# Fitting an antibody to a charged, helical face of a YlxR family protein

This site on a YlxR family protein from unclassified Chloroflexota poses a problem of mixed chemistry. Acidic and basic side chains crowd its helices and loops, while much of the nonpolar surface comes from small alanines. A binder has to find grip there and compensate polar groups for the water they lose.

Target sequence: MKRTVRSSEAKRSAPSGTKSRGALPPARRAGGSSGGQAARTLPQRTCVACRTTRPKRELVRVVRSPLGELSVDLRGKAPGRGAYLDPDAGCLERGLAEGALSRALEIPIDEGAAAKLRTELAAAAKERRTNA

Starting antibody Fv: VH: QVQLVQSGAEVKKPGASVKVSCKASGYTFTNPFIHWVRQAPGQGLEWMGYIAFNRKNTKYNEKFKGKATMTSDTSASTAYMELSSLRSDDTAVYYCARPDRLISFFAYWGQGTTVTVSS VL: DIVMTQSPSTLSASVGDRVTITCKASQSKISLVAWYQQKPGKAPKLLISDADTSNSGVPSRFSGSGSGTEFTLTISSLQPDDFATYFCQQFYKTPSTFGQGTKLEIK

Modelled complex:
Amino acid sequence: MKRTVRSSEAKRSAPSGTKSRGALPPARRAGGSSGGQAARTLPQRTCVACRTTRPKRELVRVVRSPLGELSVDLRGKAPGRGAYLDPDAGCLERGLAEGALSRALEIPIDEGAAAKLRTELAAAAKERRTNA
Amino acid sequence: QVQLVQSGAEVKKPGASVKVSCKASGYTFTNPFIHWVRQAPGQGLEWMGYIAFNRKNTKYNEKFKGKATMTSDTSASTAYMELSSLRSDDTAVYYCARPDRLISFFAYWGQGTTVTVSS
Amino acid sequence: DIVMTQSPSTLSASVGDRVTITCKASQSKISLVAWYQQKPGKAPKLLISDADTSNSGVPSRFSGSGSGTEFTLTISSLQPDDFATYFCQQFYKTPSTFGQGTKLEIK
């Protein structure tokens, strides 16, 4: 049952970042970040808007439920087709404006759904800052 | 760090057009949005819309559709707003503004460009 | 469009006073409300994001609260530097809209 839902959650093509990491710079991630080392061992997801690949726990899942309702899925367990967004880089608005979010979720996103997603993403981002 | 520097004041006659520029520097985030906000003399603030640099996606407040045209030059880190068919009630200070993270949080503002339309 | 109605339009107060400015939305259950300070001849300055979050470098005497349809900005102990006009803004739905402003005058 869960197997048939899963392909949409795992989907993101490797963006240009994968290519950049293959260049002559240090084998570690550029910028001297230890997060680059941790990223190799943690589940990775790609933000549909900015196409940056990061550990899944650093992104926020947006889901289209089987009934077509859009929401932010904080726990990552909600059934339906998912897409991942970076909560801190304006990626919701970018994904809305550029159509990337609608394409990834395979549904038009009207202003009411956008307003709901803005509210829920802002709450998720605030919760992350509070717990940091 | 982040700075938005706008073009200088303009005096125009009715029927003319004007193009205001907003150059962004000190980039520290991937958020590509530049918003435009108008303030008529002695009045409040009006959101005009936004442009996303890299894809040139725009969203206009319907009130300004047909009046304002937003463009960008990504290589110059500059957003533009052109106002056409100017009338005296287009006299205002025009600001560019940029969110830090979410679109609702204009953390960075240009200094404003005064456009005066008089016969 | 969501109308943001501020009250009062003008507020006179003394240094040291606690002042409260309110902003009411014409539509229920809105979010993404910000507060700005504007001094004459200057661009607006972000004070409060998302109803209650202070922007970096904003003095602690400024606070925001509210949800749903009513939002408030509070200055707990008014200082001479706080003489300005204050605006609320929503970006819950496009077009984003500002309140009409509250001019804070110091007695």

All structures and binding changes here come from a computational model that assesses predicted interfaces, and none is measured. Antibody residues are marked HC (heavy chain) or LC (light chain) and numbered sequentially along each chain, and unmarked residues belong to the target. Each round mutates the baseline, the best design so far, and is compared with it.

## Round 1: HC Ile103 to Thr and LC Tyr92 to Gln

Q: HC Ile103, in CDR-H3, rests against Glu93. LC Tyr92, in CDR-L3, contacts Ala115 and hydrogen-bonds through its backbone to Arg118. What happens when they become Thr and Gln?

A: Predicted affinity rises, and both mutations enter the baseline. The pose shifts. LC Gln92 keeps the Arg118 bond and adds hydrogen bonds to Thr119 and the Ala115 backbone, while HC Thr103 only grazes Ala89. HC Leu102 gains contact with Pro87 and Ala125. The new bonds plausibly help, but neither mutation can be credited alone.

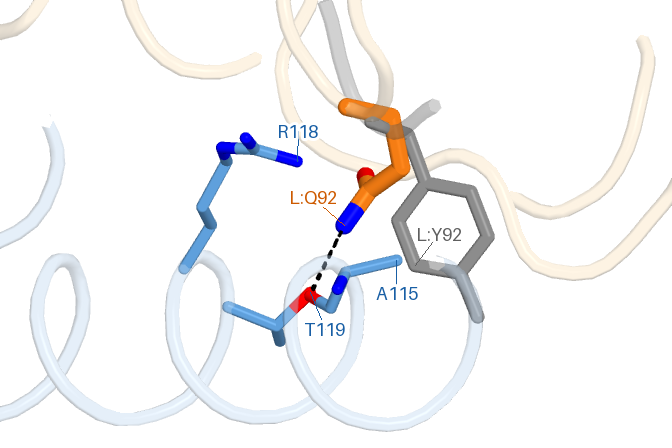
LC Tyr92 to Gln, with the old side chain gray, the new one orange, and target Ala115, Arg118 and Thr119 blue. Only one of the repeated predictions is pictured each time, with dashes for its possible hydrogen bonds; only those that persist from model to model count as bonds in the text.

## Round 2: HC Arg101 to Asp

Q: HC Arg101, in CDR-H3, forms a salt bridge with Asp86 but also lies near the positive Arg54. How does reversing its charge with Asp fare?

A: The variant ranks far lower and cannot be placed reliably on the target. Aspartate probably trades the salt bridge for repulsion from Asp86 and Asp88.

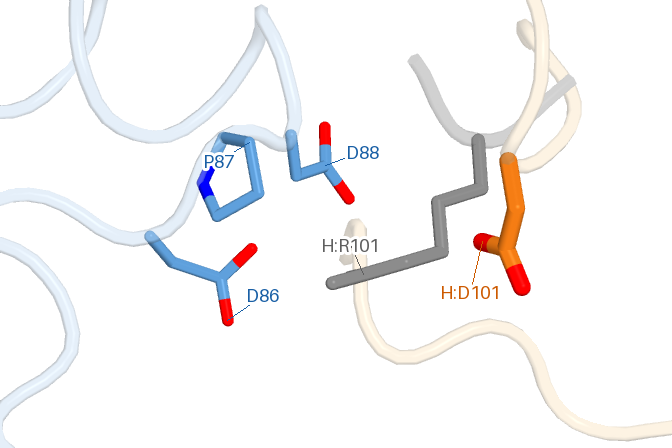
HC Arg101 to Asp, overlaid on the baseline pose near target Asp86, Pro87 and Asp88.

## Round 3: HC Ala52 to Gln

Q: HC Ala52, in CDR-H2, has no consistent contact with the target. What does the longer, polar Gln do?

A: Predicted affinity falls sharply, and the binding geometry becomes uncertain. The alanine has no contact to lose, so the contacts do not explain this result.

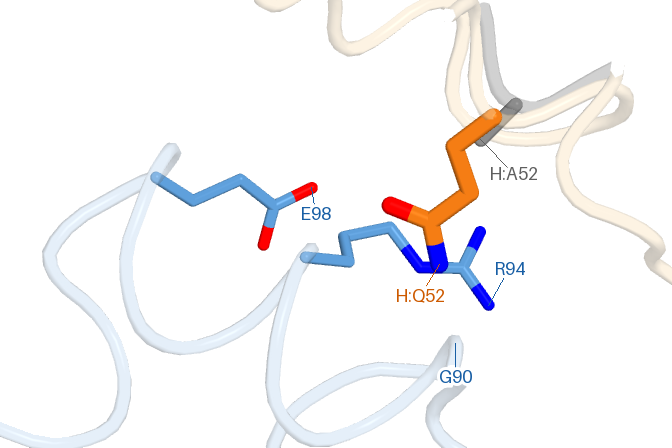
HC Ala52 to Gln, overlaid on the baseline pose near target Gly90, Arg94 and Glu98.

## Round 4: LC Gln92 to Leu

Q: LC Gln92 hydrogen-bonds with Ala115, Arg118 and Thr119. What if Leu, similar in size but nonpolar, replaces it?

A: The modelled interaction gets much weaker, with no dependable pose. Leucine's side chain cannot bond to Thr119 or the Ala115 backbone, which suggests that the glutamine amide matters to this baseline.

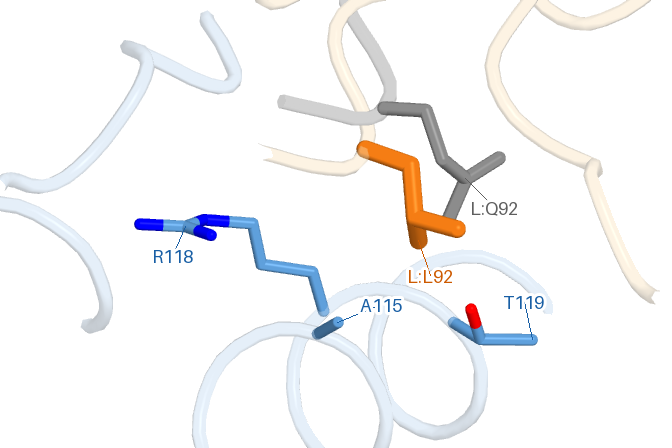
LC Gln92 to Leu beside target Ala115, Arg118 and Thr119.

## Round 5: HC Asn57 to Thr

Q: HC Asn57, in CDR-H2, lies against Glu98. What follows from changing it to Thr?

A: The mutation is predicted to strengthen binding and joins the baseline. HC Thr57 touches both Ala97 and Glu98 and hydrogen-bonds to the latter. Its compact shape and hydroxyl likely suit an alanine next to a carboxylate.

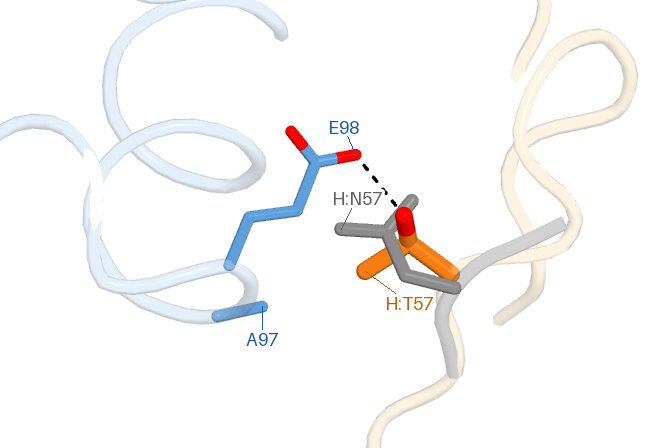
HC Asn57 to Thr near target Ala97 and Glu98, with the old binder overlaid on the new pose.

## Round 6: HC Ser104 to Pro

Q: HC Ser104, in CDR-H3, just brushes Ala89. How does Pro compare?

A: It ranks higher and is carried forward. HC Pro104 sits against Ala89, HC Leu102 gains a backbone hydrogen bond to Arg129, and LC Asp50 forms a salt bridge with that arginine. HC Tyr50 loses its bond to the Glu93 backbone. The proline ring may both cover the alanine and stiffen the loop in a useful shape.

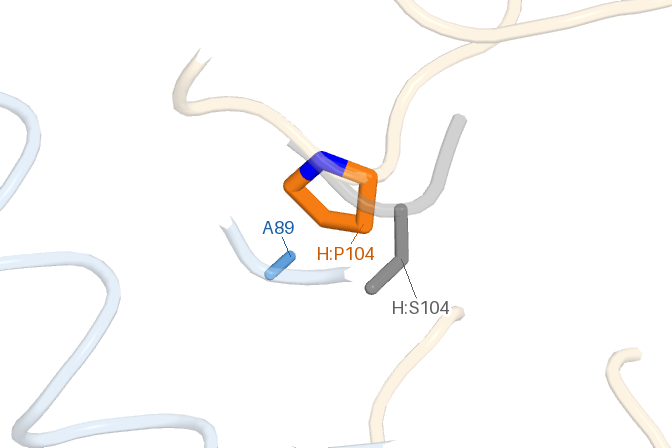
HC Ser104 to Pro beside target Ala89.

## Round 7: HC Thr57 to Lys

Q: HC Thr57 touches and hydrogen-bonds to the acidic Glu98. What does a positive Lys do here?

A: Predicted affinity falls steeply. HC Lys57 still touches Glu98 but makes neither a hydrogen bond nor a salt bridge, and LC Ser31 loses its bond to Thr119. Lysine may be too long to place its charge where the hydroxyl fits.

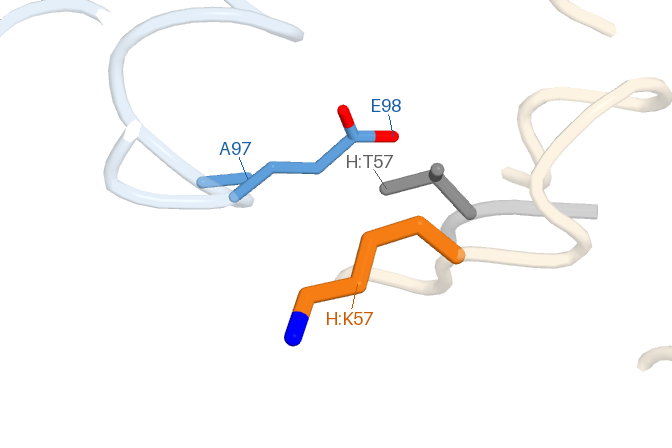
HC Thr57 to Lys beside target Ala97 and Glu98.

## Round 8: HC Arg101 to Trp

Q: HC Arg101 pairs with Asp86. What if the large, aromatic Trp takes its place?

A: This is predicted to weaken binding greatly, and no reliable arrangement emerges. Bulk apparently cannot stand in for the positive charge facing Asp86.

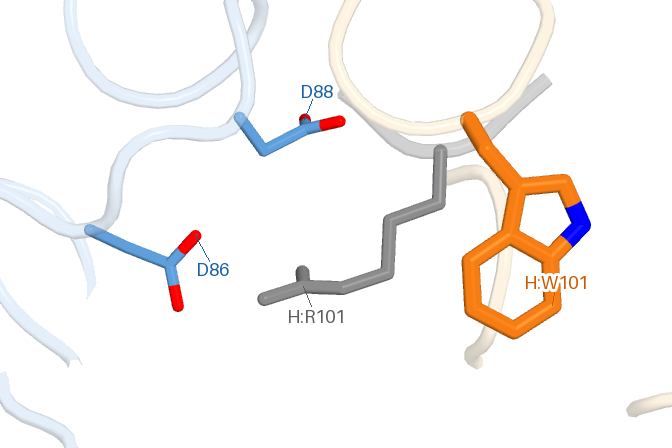
HC Arg101 to Trp, overlaid on the baseline pose near target Asp86 and Asp88.

## Round 9: HC Ala52 to Glu and HC Arg55 to His

Q: HC Ala52 now grazes Arg94. HC Arg55, also in CDR-H2, forms a salt bridge with Glu98, bonds to the Ala49 backbone and lies against the like-charged Arg94. What do Glu and His do in their places?

A: The rank is about the same, so the baseline stays. HC Glu52 forms a salt bridge with Arg94 and HC His55 hydrogen-bonds to it, perhaps offsetting the lost links to Glu98 and Ala49. Since glutamate fits here, size alone seems unlikely to explain round 3.

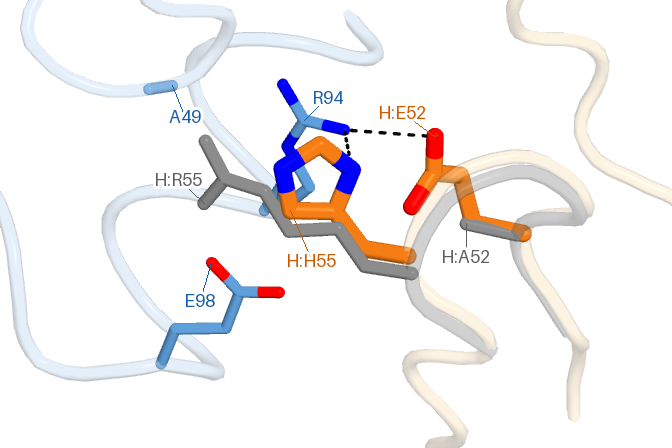
HC Ala52 to Glu and HC Arg55 to His near target Ala49, Arg94 and Glu98, with the old binder overlaid on the new pose.

## Round 10: HC Arg55 to Glu

Q: HC Arg55 touches both the negative Glu98 and the positive Arg94. What happens when Glu reverses its charge?

A: Predicted affinity holds roughly level, and the mutation is not kept. HC Glu55 pairs with Arg94, and the HC Asn31 backbone gains a hydrogen bond to the same residue. One salt bridge seems to substitute for another.

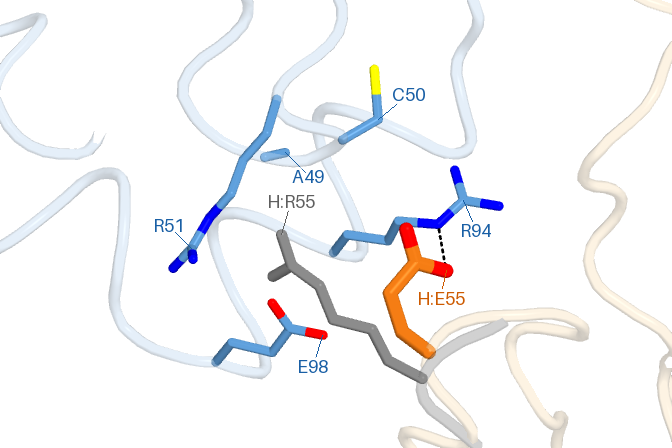
HC Arg55 to Glu among target Ala49, Cys50, Arg51, Arg94 and Glu98.

## Round 11: LC Leu32 to Gln

Q: LC Leu32, in CDR-L1, leans on Arg118. How does the polar Gln compare?

A: The modelled interaction gets far weaker. LC Gln32 only skims Arg118, Thr119 and Ala122, and new contacts at HC Arg101 and LC Thr94 do not compensate. Leucine probably offers a better nonpolar fit against the arginine.

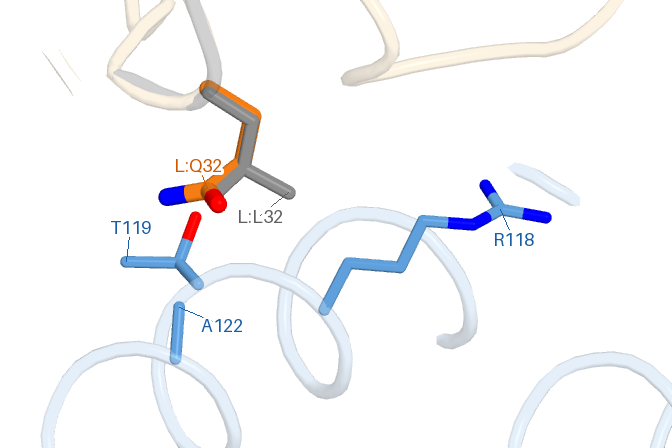
LC Leu32 to Gln near target Arg118, Thr119 and Ala122, with the old binder overlaid on the new pose.

## Round 12: HC Tyr50 to Val and HC Arg101 to Ser

Q: HC Tyr50, in CDR-H2, contacts Glu93, while HC Arg101 pairs with Asp86. What comes of shrinking them to Val and Ser?

A: The pair ranks much lower, and its placement is uncertain. Losing the salt bridge is a likely cause, in line with rounds 2 and 8, though the valine's share cannot be separated.

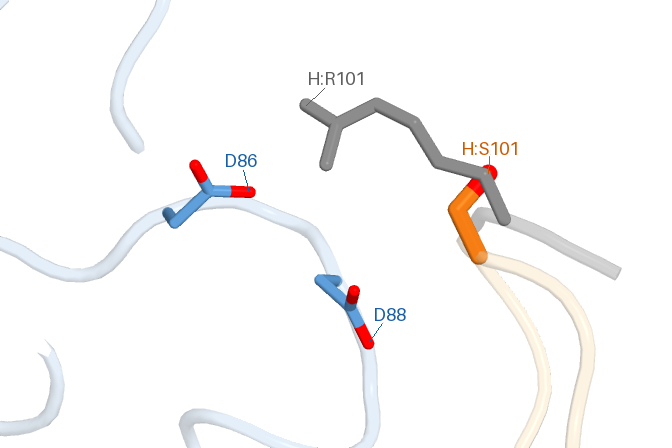
HC Arg101 to Ser near target Asp86 and Asp88.

## Round 13: HC Ala52 to Arg and LC Leu32 to Glu

Q: HC Ala52 lightly touches Arg94, and LC Leu32 rests on Arg118. What if they become the charged Arg and Glu?

A: Predicted affinity falls a long way, with no trustworthy pose. Repulsion from Arg94, lost nonpolar contact with Arg118, or both could be responsible.

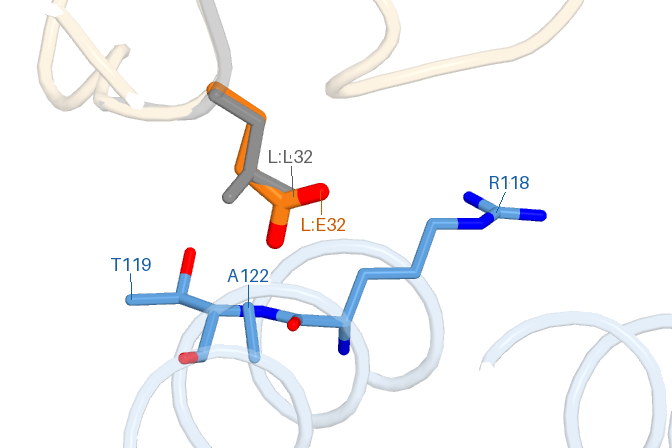
LC Leu32 to Glu, overlaid on the baseline pose near target Arg118, Thr119 and Ala122.

## Round 14: HC Leu102 to Phe

Q: HC Leu102, in CDR-H3, nestles among Pro87, Asp88, Ala125, Arg128 and Arg129, and its backbone bonds to Asp88 and Arg129. How does the larger Phe fare?

A: It is predicted to weaken binding. HC Phe102 still contacts Pro87, Ala125 and Arg129 but loses Asp88, Arg128 and the backbone bonds. Despite contacts gained elsewhere, the flat ring appears to fit less well than branched leucine.

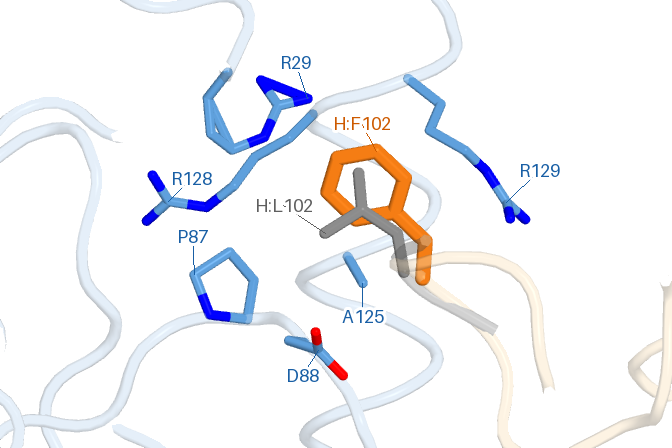
HC Leu102 to Phe with target residues including Pro87, Asp88, Ala125, Arg128 and Arg129.

## Round 15: LC Leu32 to Phe and LC Lys93 to Ile

Q: LC Leu32 contacts Arg118, and LC Lys93, in CDR-L3, contacts Ala115. What do the hydrophobic Phe and Ile bring?

A: The design ranks far lower, and its position on the target is unresolved. The ring might crowd the helix around Arg118, but either mutation could be the cause.

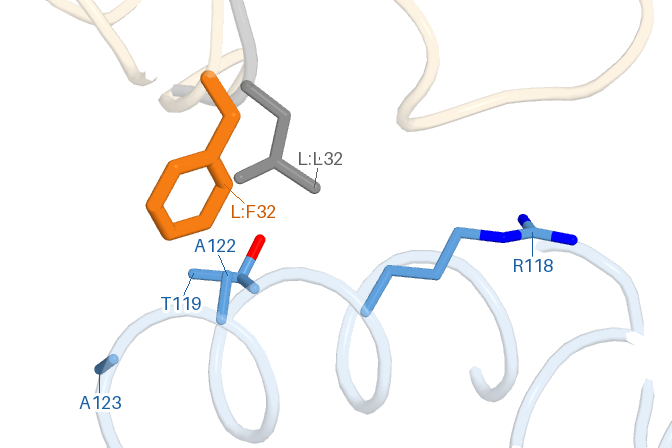
LC Leu32 to Phe, overlaid on the baseline pose near target Arg118, Thr119, Ala122 and Ala123.

## Round 16: HC Arg55 to Gly

Q: HC Arg55 reaches Ala49, Arg94 and Glu98. What if Gly removes the side chain altogether?

A: The modelled interaction is about as strong as before, and the baseline stands. HC Gly55 has no lasting target contact, but HC Tyr50 gains hydrogen bonds to Glu93 and HC Thr57 meets Arg94. These gains, with relief of the repulsion from Arg94, may balance the losses.

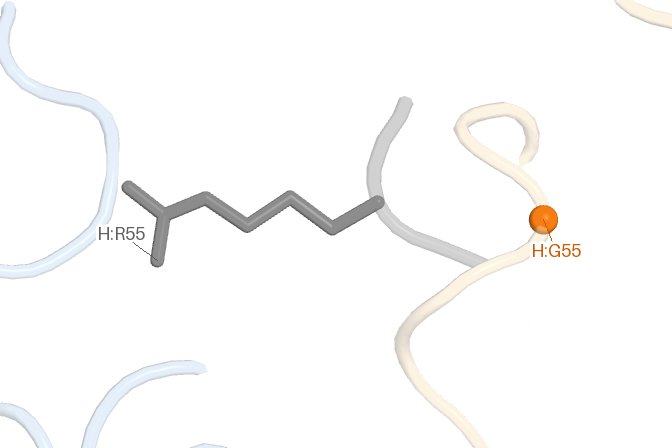
HC Arg55 to Gly, with the old binder overlaid on the new pose and no target residue near enough to draw.

## Round 17: HC Phe33 to Ile

Q: HC Phe33, in CDR-H1, covers Gly90 and Arg94. What changes with Ile?

A: Predicted affinity hardly moves, and the baseline keeps phenylalanine. HC Ile33 retains Gly90 but loses Arg94, while HC Tyr50 bonds to the Glu93 backbone and HC Arg101 touches Asp88. An aromatic ring seems optional here.

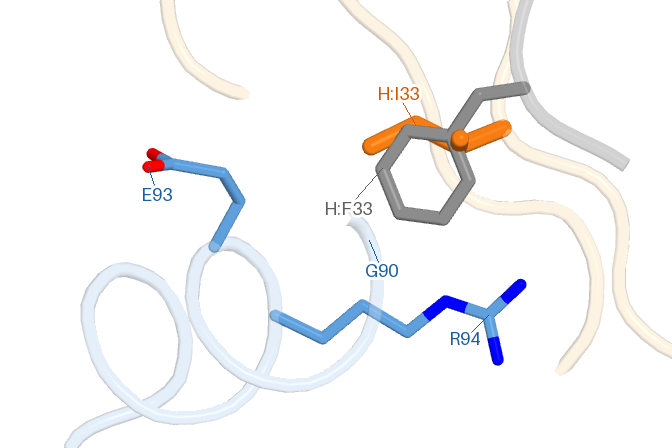
HC Phe33 to Ile beside target Gly90, Glu93 and Arg94.

## The resulting design

The best design is the baseline from round 6, which ranks far higher than the start. It carries HC Asn57 to Thr, HC Ile103 to Thr, HC Ser104 to Pro and LC Tyr92 to Gln, and its interface is predicted with confidence.

Final sequence: VH: QVQLVQSGAEVKKPGASVKVSCKASGYTFTNPFIHWVRQAPGQGLEWMGYIAFNRKTTKYNEKFKGKATMTSDTSASTAYMELSSLRSDDTAVYYCARPDRLTPFFAYWGQGTTVTVSS VL: DIVMTQSPSTLSASVGDRVTITCKASQSKISLVAWYQQKPGKAPKLLISDADTSNSGVPSRFSGSGSGTEFTLTISSLQPDDFATYFCQQFQKTPSTFGQGTKLEIK

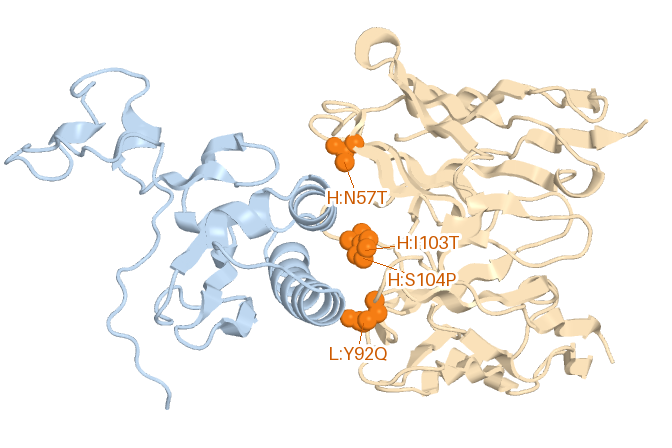
The whole final complex, with the target pale blue, the binder pale orange and the side chains that differ from the start as orange spheres.

## What this target wants from a binder

In CDR-H3, the predictions favor a positive HC Arg101 facing Asp86, a branched, nonpolar HC Leu102 between Pro87 and Ala125, and HC Pro104 against Ala89. Along the helices, they favor neutral hydrogen-bonding side chains of suitable reach, with HC Thr57 at Glu98 and LC Gln92 at Ala115 and Thr119. They also favor the aliphatic LC Leu32 against Arg118.

There is more freedom at HC Arg55, whose replacements leave predicted affinity about level despite its many contacts, and at HC Phe33, where isoleucine serves about as well.

The predictions argue against replacing HC Arg101, swapping HC Leu102 for phenylalanine, making LC Leu32 polar or making LC Gln92 aliphatic. HC Ala52 is safest left alone, since its only tolerated change is glutamate alongside HC His55. Opposite charge alone is a poor guide: lysine in place of HC Thr57 touches Glu98 without bonding to it, and ranks far lower.